Interviewer: The target is a rhodanese domain-containing protein from Gammaproteobacteria.

Its sequence is: MILSVPELVEQAKKLVNCVSAAEAFKSKSATFIDVREPEECTASPVENSITIPRGVLEMNIAKHCTDAEMEIYVHCASGGRAALAAEQLQRIGYKNVKAISSPHDDVRQAQKNQ

The starting minibinder is: MSRRERRRRIVRRIERFFYRFFDRVMGRILRILKRLVPGNELAHSYLDYIYDQFMGYAMRQLRRFLRFL

Backbone model:
């Protein structure tokens, strides 16, 4: 059986901690990772988020996050890619990863209000 | 700055405007629809999927059109 993308995302959300953008941006020590494609990030950047497209996240995360205990929030356009990415980061060994379930505009506004 | 560089900057500004416009509209719709199905995580994941598909399609069509300018 082949899972649909919504079914896969639902399964990922059961395994990861999902939070709103407003809650995530209350943290002053966290690392924020934007897993959108480069053209999305260029069109509407989120200041101070590290941009790592989801397709190369696993290959590049160690350059930015060297401690398994780092507080990491992952965000994307709608929250689906972020949930899948957060699940992968947990598999790698990062212990304090959360997915932002808020859409991008909420993420952008929460960052600006920080 | 060359004429080609100026045109690329104008095109990029148009792309940024429409991306933010589509994103803002779809984000509002997504939030409203999710409130109609509280606690239904599969339905929320379908809404996320639809949002992402629309954004991808809309921006691809916009870029194809802008290549003719």

Every structure and every change in binding discussed here is a computed prediction, not a measurement.

What happens on mutating arginine 20 to asparagine, in the binder's first helix?

Designer: The mutation is predicted to be harmless but no help, so the working design stays as it is. Arg20 only grazes the target's Ala43, Ser44 and Pro45. The shorter asparagine hydrogen bonds to Ser44, while elsewhere the binder's Leu42 loses contact with target Pro6.

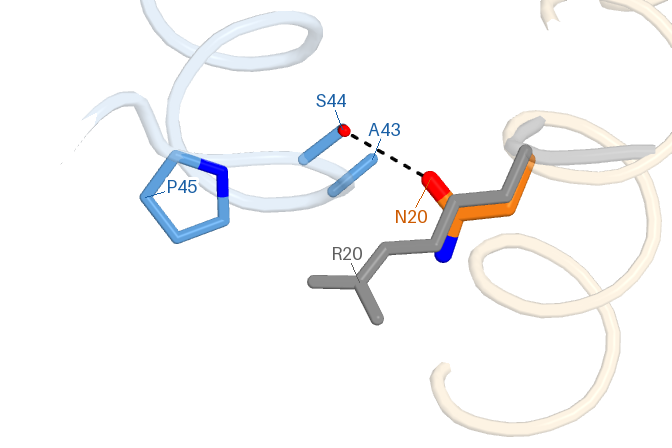
Arginine 20 to asparagine, with the old side chain in gray, the new one in orange, and target Ala43, Ser44 and Pro45 in blue. Here and below, any dashes link polar atoms that lie close in one sampled model; only those that persist from model to model count as bonds in the text.

Interviewer: And arginine 12 to tyrosine, earlier in that helix?

Designer: Expected affinity is about the same, and the mutation is not kept. Arg12 brushes target Thr42, whereas tyrosine rests against it and hydrogen bonds to its backbone. An added contact does not necessarily make a better design.

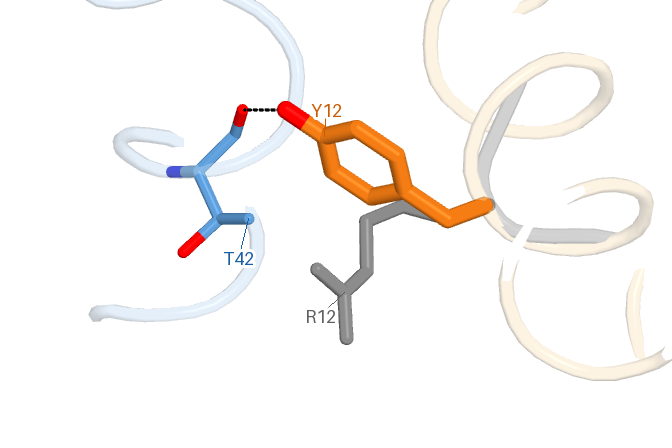
Arginine 12 to tyrosine, beside target Thr42.

Interviewer: What about arginine 20 to aspartate?

Designer: That is predicted to be harmful, so arginine stays. A long positive side chain near target Ser44 becomes a short negative one. The variant cannot be placed reliably on the target, leaving no new contacts to explain the result.

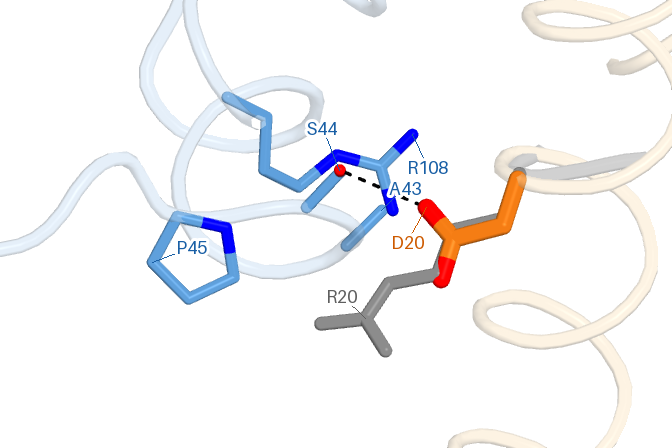
Arginine 20 to aspartate, with target Ala43, Ser44, Pro45 and Arg108.

Interviewer: Suppose arginine 20 to asparagine comes with valine 25 to asparagine and glycine 56 to isoleucine.

Designer: The combination is expected to reduce affinity and is dropped. Neither Val25 in the binder's first helix nor Gly56 in its second has a lasting target contact beforehand. The new binding arrangement is uncertain, and no single mutation can be blamed.

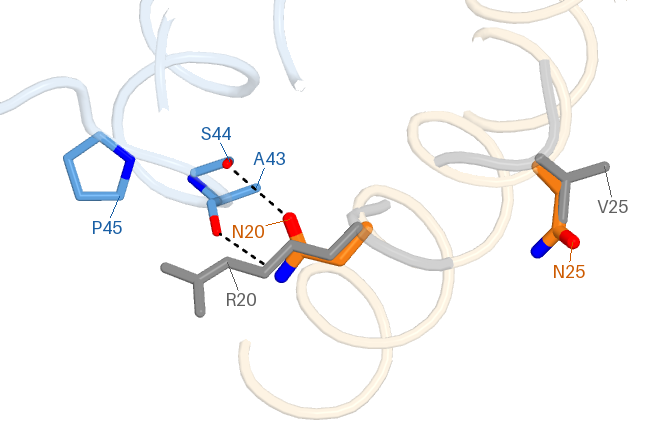
Arginine 20 to asparagine and valine 25 to asparagine, with target Ala43, Ser44 and Pro45.

Interviewer: How does a variant with leucine 36 to arginine, serine 45 to alanine and glycine 56 to isoleucine fare?

Designer: This set is predicted to be helpful and enters the working design. Ala45, in the second helix, lies against target Pro6 and Val9 as serine did, while positions 36 and 56 have no consistent target contact before or after. Elsewhere, the binder's Arg20 gains a hydrogen bond to target Ser44 and settles against Arg108. These contacts do not reveal which mutation is responsible.

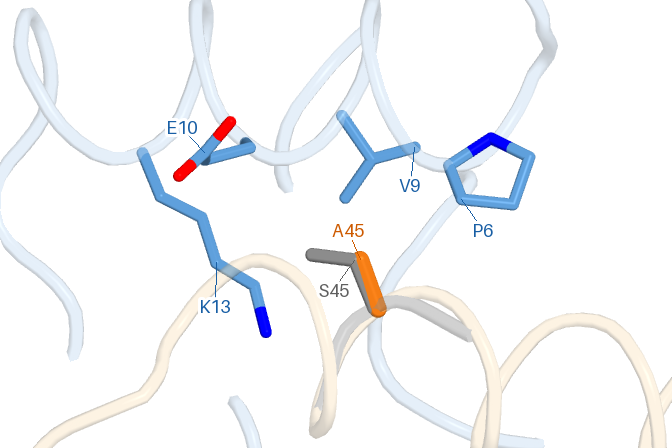
Serine 45 to alanine, near target Pro6, Val9, Glu10 and Lys13.

Interviewer: What of aspartate 52 to glutamate, glutamine 53 to glutamate and methionine 55 to leucine, all in the second helix?

Designer: Together they are expected to reduce affinity, and none is kept. Asp52 hydrogen bonds to target Ser78. The longer glutamate retains that bond and adds a bond to the Ser78 backbone, packing against Ala77 and Ser78, and a salt bridge with Arg81. Binder position 53 stays out of contact, and Leu55 only skims target Glu40. However, the binder's Arg20 and Asp23 lose their packing against target Arg108 and Asp105, so local gains may come at the first helix's expense.

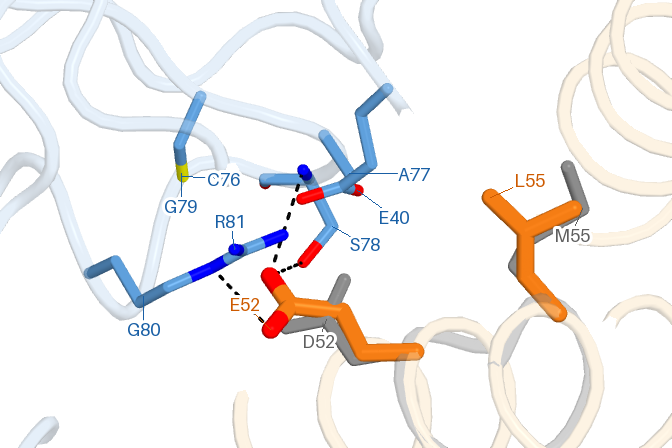
Aspartate 52 to glutamate and methionine 55 to leucine, with target Glu40 and Cys76 through Arg81.

Interviewer: What does tyrosine 51 to glycine do?

Designer: It is expected to enhance affinity greatly, and it joins the working design. Tyr51, on the second helix, presses against the target loop at Ala77 and Ser78, while glycine hardly reaches Ser78. The binder's Asp52 trades its hydrogen bond with Ser78 for packing there and a bond to the Ala77 backbone. Binder Asp48 stops leaning on Ser78, and Ala45 shifts from target Pro6 to Glu10. Perhaps removing the bulky ring lets the helix sit better against the loop.

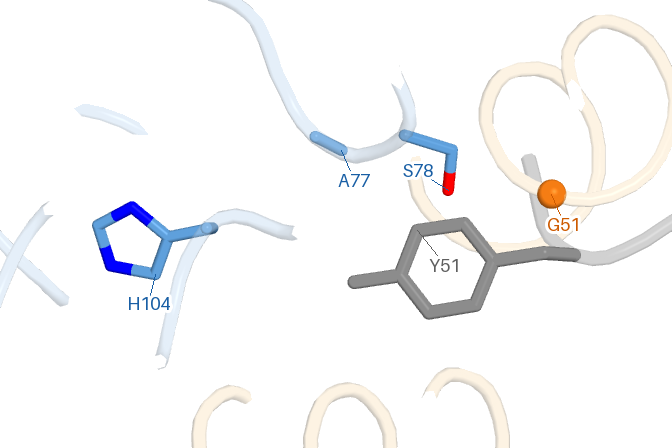
Tyrosine 51 to glycine, with target Ala77, Ser78 and His104.

Interviewer: How does arginine 20 to asparagine behave in this background?

Designer: Here it is predicted to be harmful, so Arg20 remains. Asparagine keeps the hydrogen bond to target Ser44 but gives up contact with Arg108, and the binder's Arg24 loses its packing and salt bridge with target Asp105. Arg20 is more engaged now than at the start, which may be why the same mutation has become costly.

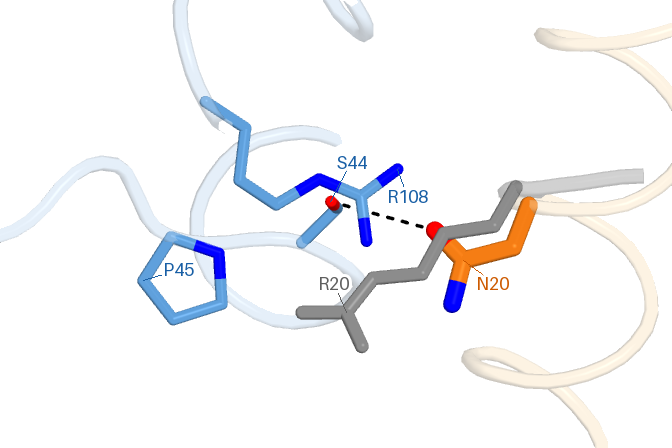
Arginine 20 to asparagine, near target Ser44, Pro45 and Arg108.

Interviewer: And next door, tyrosine 19 to lysine?

Designer: That is expected to reduce affinity sharply, and tyrosine stays. Tyr19 hydrogen bonds to the target's Arg36 and Glu40 and nestles against Glu40, Ala43, Ser44 and His104. The lysine variant has no dependable modelled position, but a flexible charged chain probably cannot replace both a broad ring and its hydroxyl.

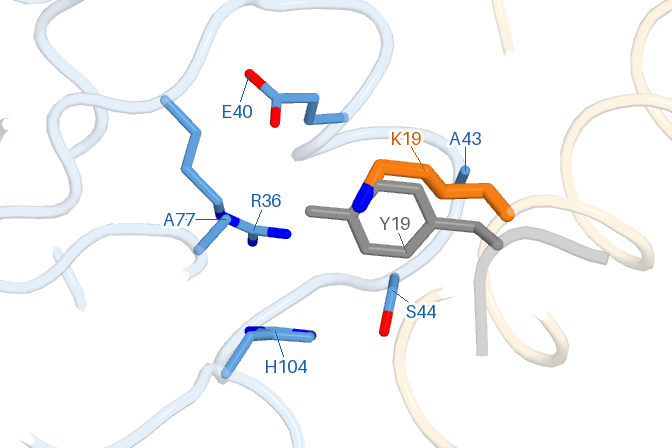
Tyrosine 19 to lysine, among target Arg36, Glu40, Ala43, Ser44, Ala77 and His104.

Interviewer: One helical turn along, what about aspartate 23 to alanine?

Designer: It is predicted to be helpful and is carried forward. Asp23 touches target His104 and Asp105 and hydrogen bonds to the Asp105 backbone, but it brings negative charges close together. Alanine keeps only the His104 contact, suggesting that relief from repulsion outweighs the lost bond. The binder's Arg20 also gains packing against target Ser44, while its Met26 and Asp48 pick up contacts with target Ser78.

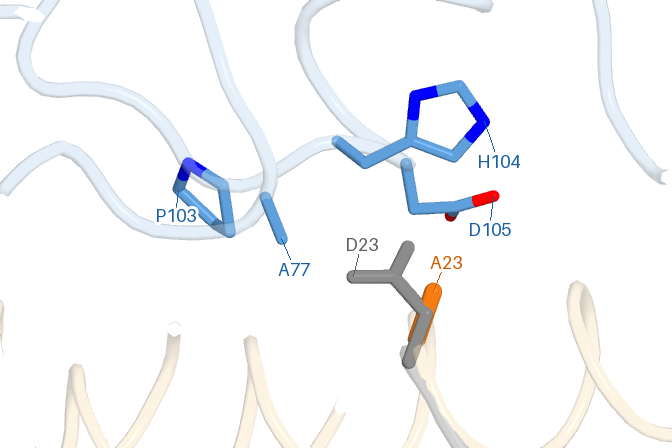
Aspartate 23 to alanine, with target Ala77, Pro103, His104 and Asp105.

Interviewer: Take leucine 30 to tyrosine, arginine 31 to asparagine and alanine 45 to isoleucine together.

Designer: They are predicted to be very harmful and are discarded. In the first helix, Leu30 grazes target Ser78, whereas tyrosine contacts Ser78 and Pro103 and bonds to the backbones of Ser78 and Ser101. Asn31 replaces a salbridge-forming arginine and keeps only a hydrogen bond to target Asp106. Ile45 adds contact with target Pro6, but the binder's Tyr19 and Ala23 both leave target His104. Extra bulk or the lost charge pair could be responsible.

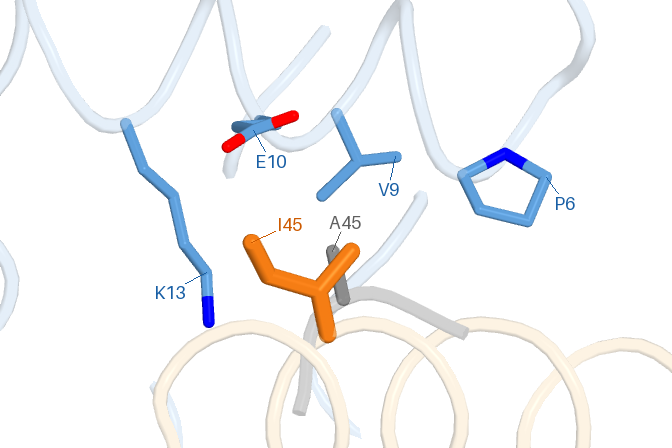
Alanine 45 to isoleucine, beside target Pro6, Val9, Glu10 and Lys13.

Interviewer: What about isoleucine 32 to arginine?

Designer: It is predicted to be harmless, without benefit, and is not adopted. Neither side chain at this first-helix position steadily engages the target, which fits the lack of change.

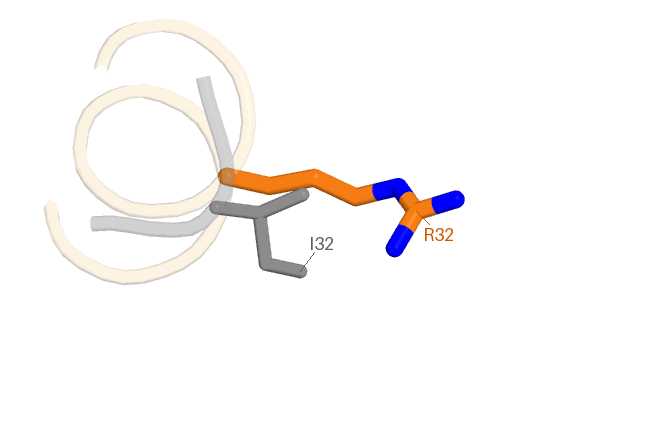
Isoleucine 32 to arginine, with no target residue close enough to draw.

Interviewer: And reverting isoleucine 56 to glycine?

Designer: The reversal is expected to reduce affinity greatly, so isoleucine stays. By now Ile56 rests against target Arg81, a contact glycine cannot keep. The binder's Tyr19 and Ala23 also lose target His104, and its Met59 loses target Glu39. Isoleucine may supply both packing and a steadier helix than flexible glycine allows.

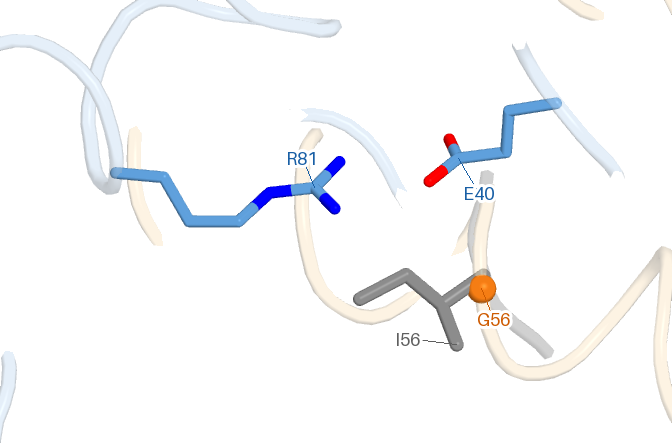
Isoleucine 56 to glycine, with target Glu40 and Arg81.

Interviewer: What follows from arginine 16 to proline, alanine 45 to methionine and glycine 51 to asparagine?

Designer: This combination is predicted to be very harmful and is set aside. Pro16 sits more firmly on target Ala43 than arginine does, Met45 extends to target Pro6 and Lys13, and Asn51 skims target Ala77 and Ser78. Despite some gains elsewhere, the binder's Asp48 loses its salt bridge with Lys13, and its Ala23 and Met26 lose their target contacts. Proline may distort the first helix, or the larger side chains may crowd the interface.

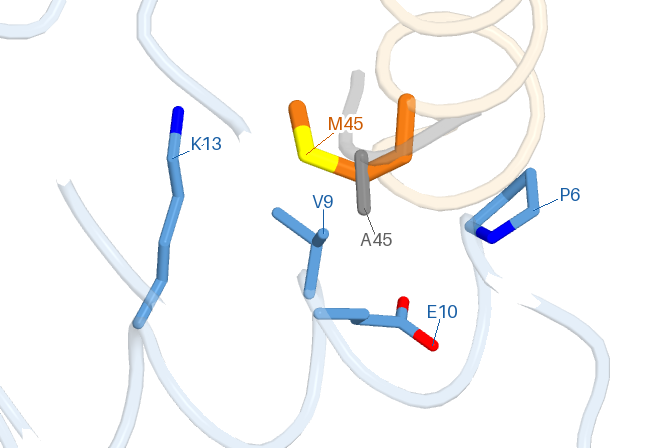
Alanine 45 to methionine, near target Pro6, Val9, Glu10 and Lys13.

Interviewer: How about alanine 23 to aspartate, alanine 45 to isoleucine and methionine 55 to tyrosine?

Designer: They are expected to reduce affinity substantially, and the working design stands. The original residues touch the target at His104, at Val9 and Glu10, and at Ala77, respectively. No trustworthy arrangement emerges for the variant, so renewed repulsion from target Asp105 and crowding are only possibilities.

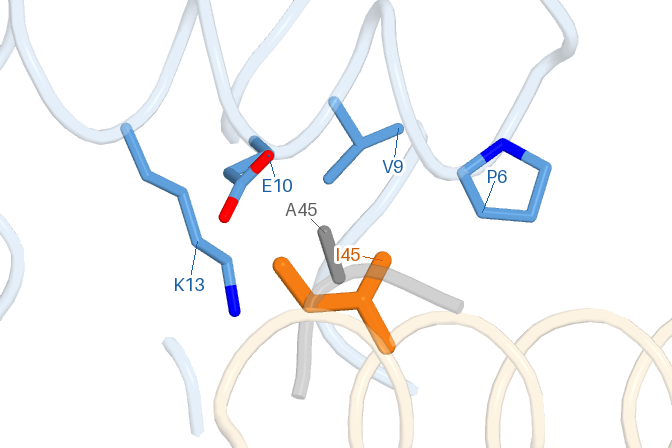
Alanine 45 to isoleucine, with target Pro6, Val9, Glu10 and Lys13.

Interviewer: And alanine 23 to serine, isoleucine 32 to glutamate and proline 38 to alanine?

Designer: These are predicted to be harmless but no better, so they are not kept. Ser23 retains contact with target His104 and bonds to the Asp105 backbone without bringing a negative charge. Binder position 32 and loop position 38 remain out of steady contact, while the binder's Asp48 and Asp52 lose hydrogen bonds to target Ser78. Gains and losses may cancel.

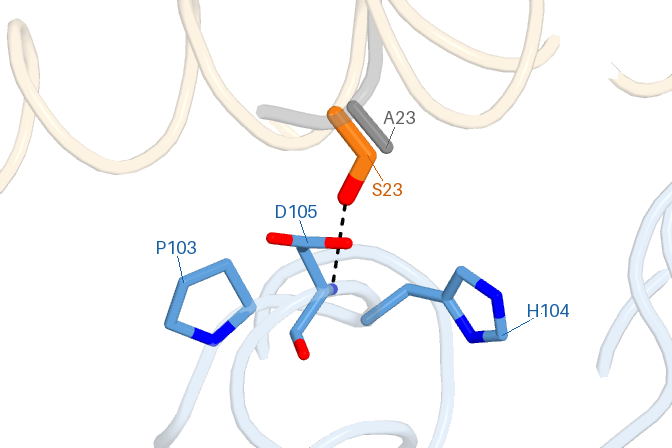
Alanine 23 to serine, beside target Pro103, His104 and Asp105.

Interviewer: What happens with leucine 30 to glutamine, alanine 45 to valine and aspartate 48 to glutamine?

Designer: The set is predicted to be harmful and is left out. Gln30, like leucine, only brushes the target, while Val45 adds contacts with target Pro6 and Lys13. Gln48 bonds to the target backbone at Ser78 and Ser101 but turns the Lys13 salt bridge into a hydrogen bond, although the binder's Glu41 now pairs with Lys13. Binder Arg20, Met26 and Leu42 each lose some packing. The cause cannot be isolated.

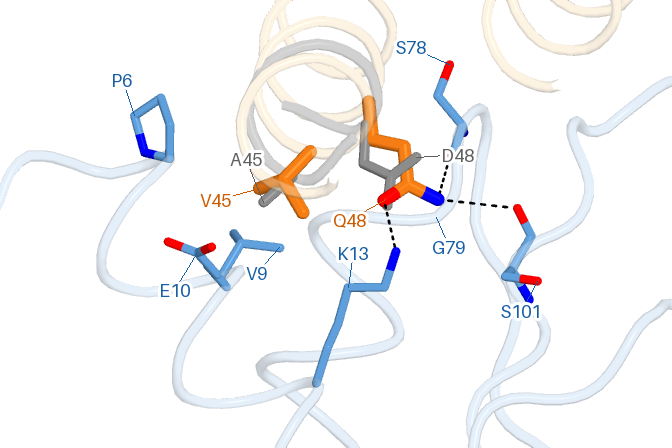
Aspartate 48 to glutamine and alanine 45 to valine, with target Pro6, Val9, Glu10, Lys13, Ser78, Gly79 and Ser101.

Interviewer: Which design is best overall?

Designer: It is the working design with Ala23, Arg36, Ala45, Gly51 and Ile56, mutations that together are expected to enhance affinity greatly over the start. Its interface is predicted with confidence.

Its sequence is: MSRRERRRRIVRRIERFFYRFFARVMGRILRILKRRVPGNELAHAYLDYIGDQFMIYAMRQLRRFLRFL

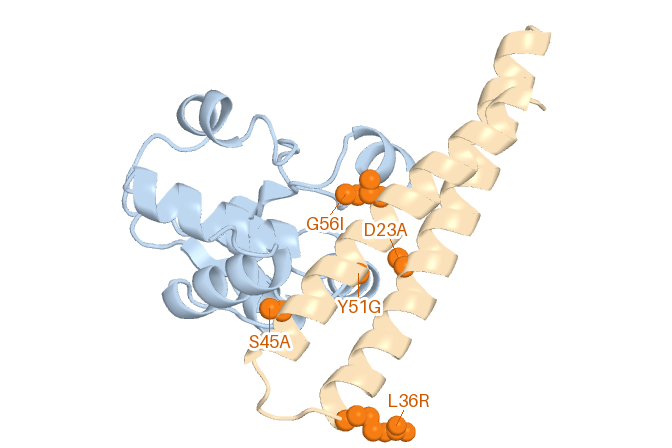
The final complex, with the target in pale blue, the binder in pale orange and side chains that differ from the start as orange spheres.

Interviewer: What does this target want from a binder?

Designer: On the binder's first helix, the predictions favor Tyr19 bonding to target Arg36 and Glu40, a long Arg20 reaching target Ser44 and Arg108, and a small uncharged residue at 23 against target His104. Binder Arg24 and Arg31 supply positive partners for target Asp105 and Asp106.

On the second helix, they favor glycine at 51 beside the target's Ala77 and Ser78, and isoleucine at 56 against target Arg81. The binder's acidic Asp48 and Asp52 pair with target Lys13 and Arg81, while its Leu42, Ala45, Tyr46 and Tyr49 cover the target helix around Pro6.

The predictions argue against lysine at binder position 19, aspartate at 20 or 23, tyrosine at 51 and glycine at 56. Valine, isoleucine and methionine at 45 also look unfavorable, though they appear only alongside other mutations.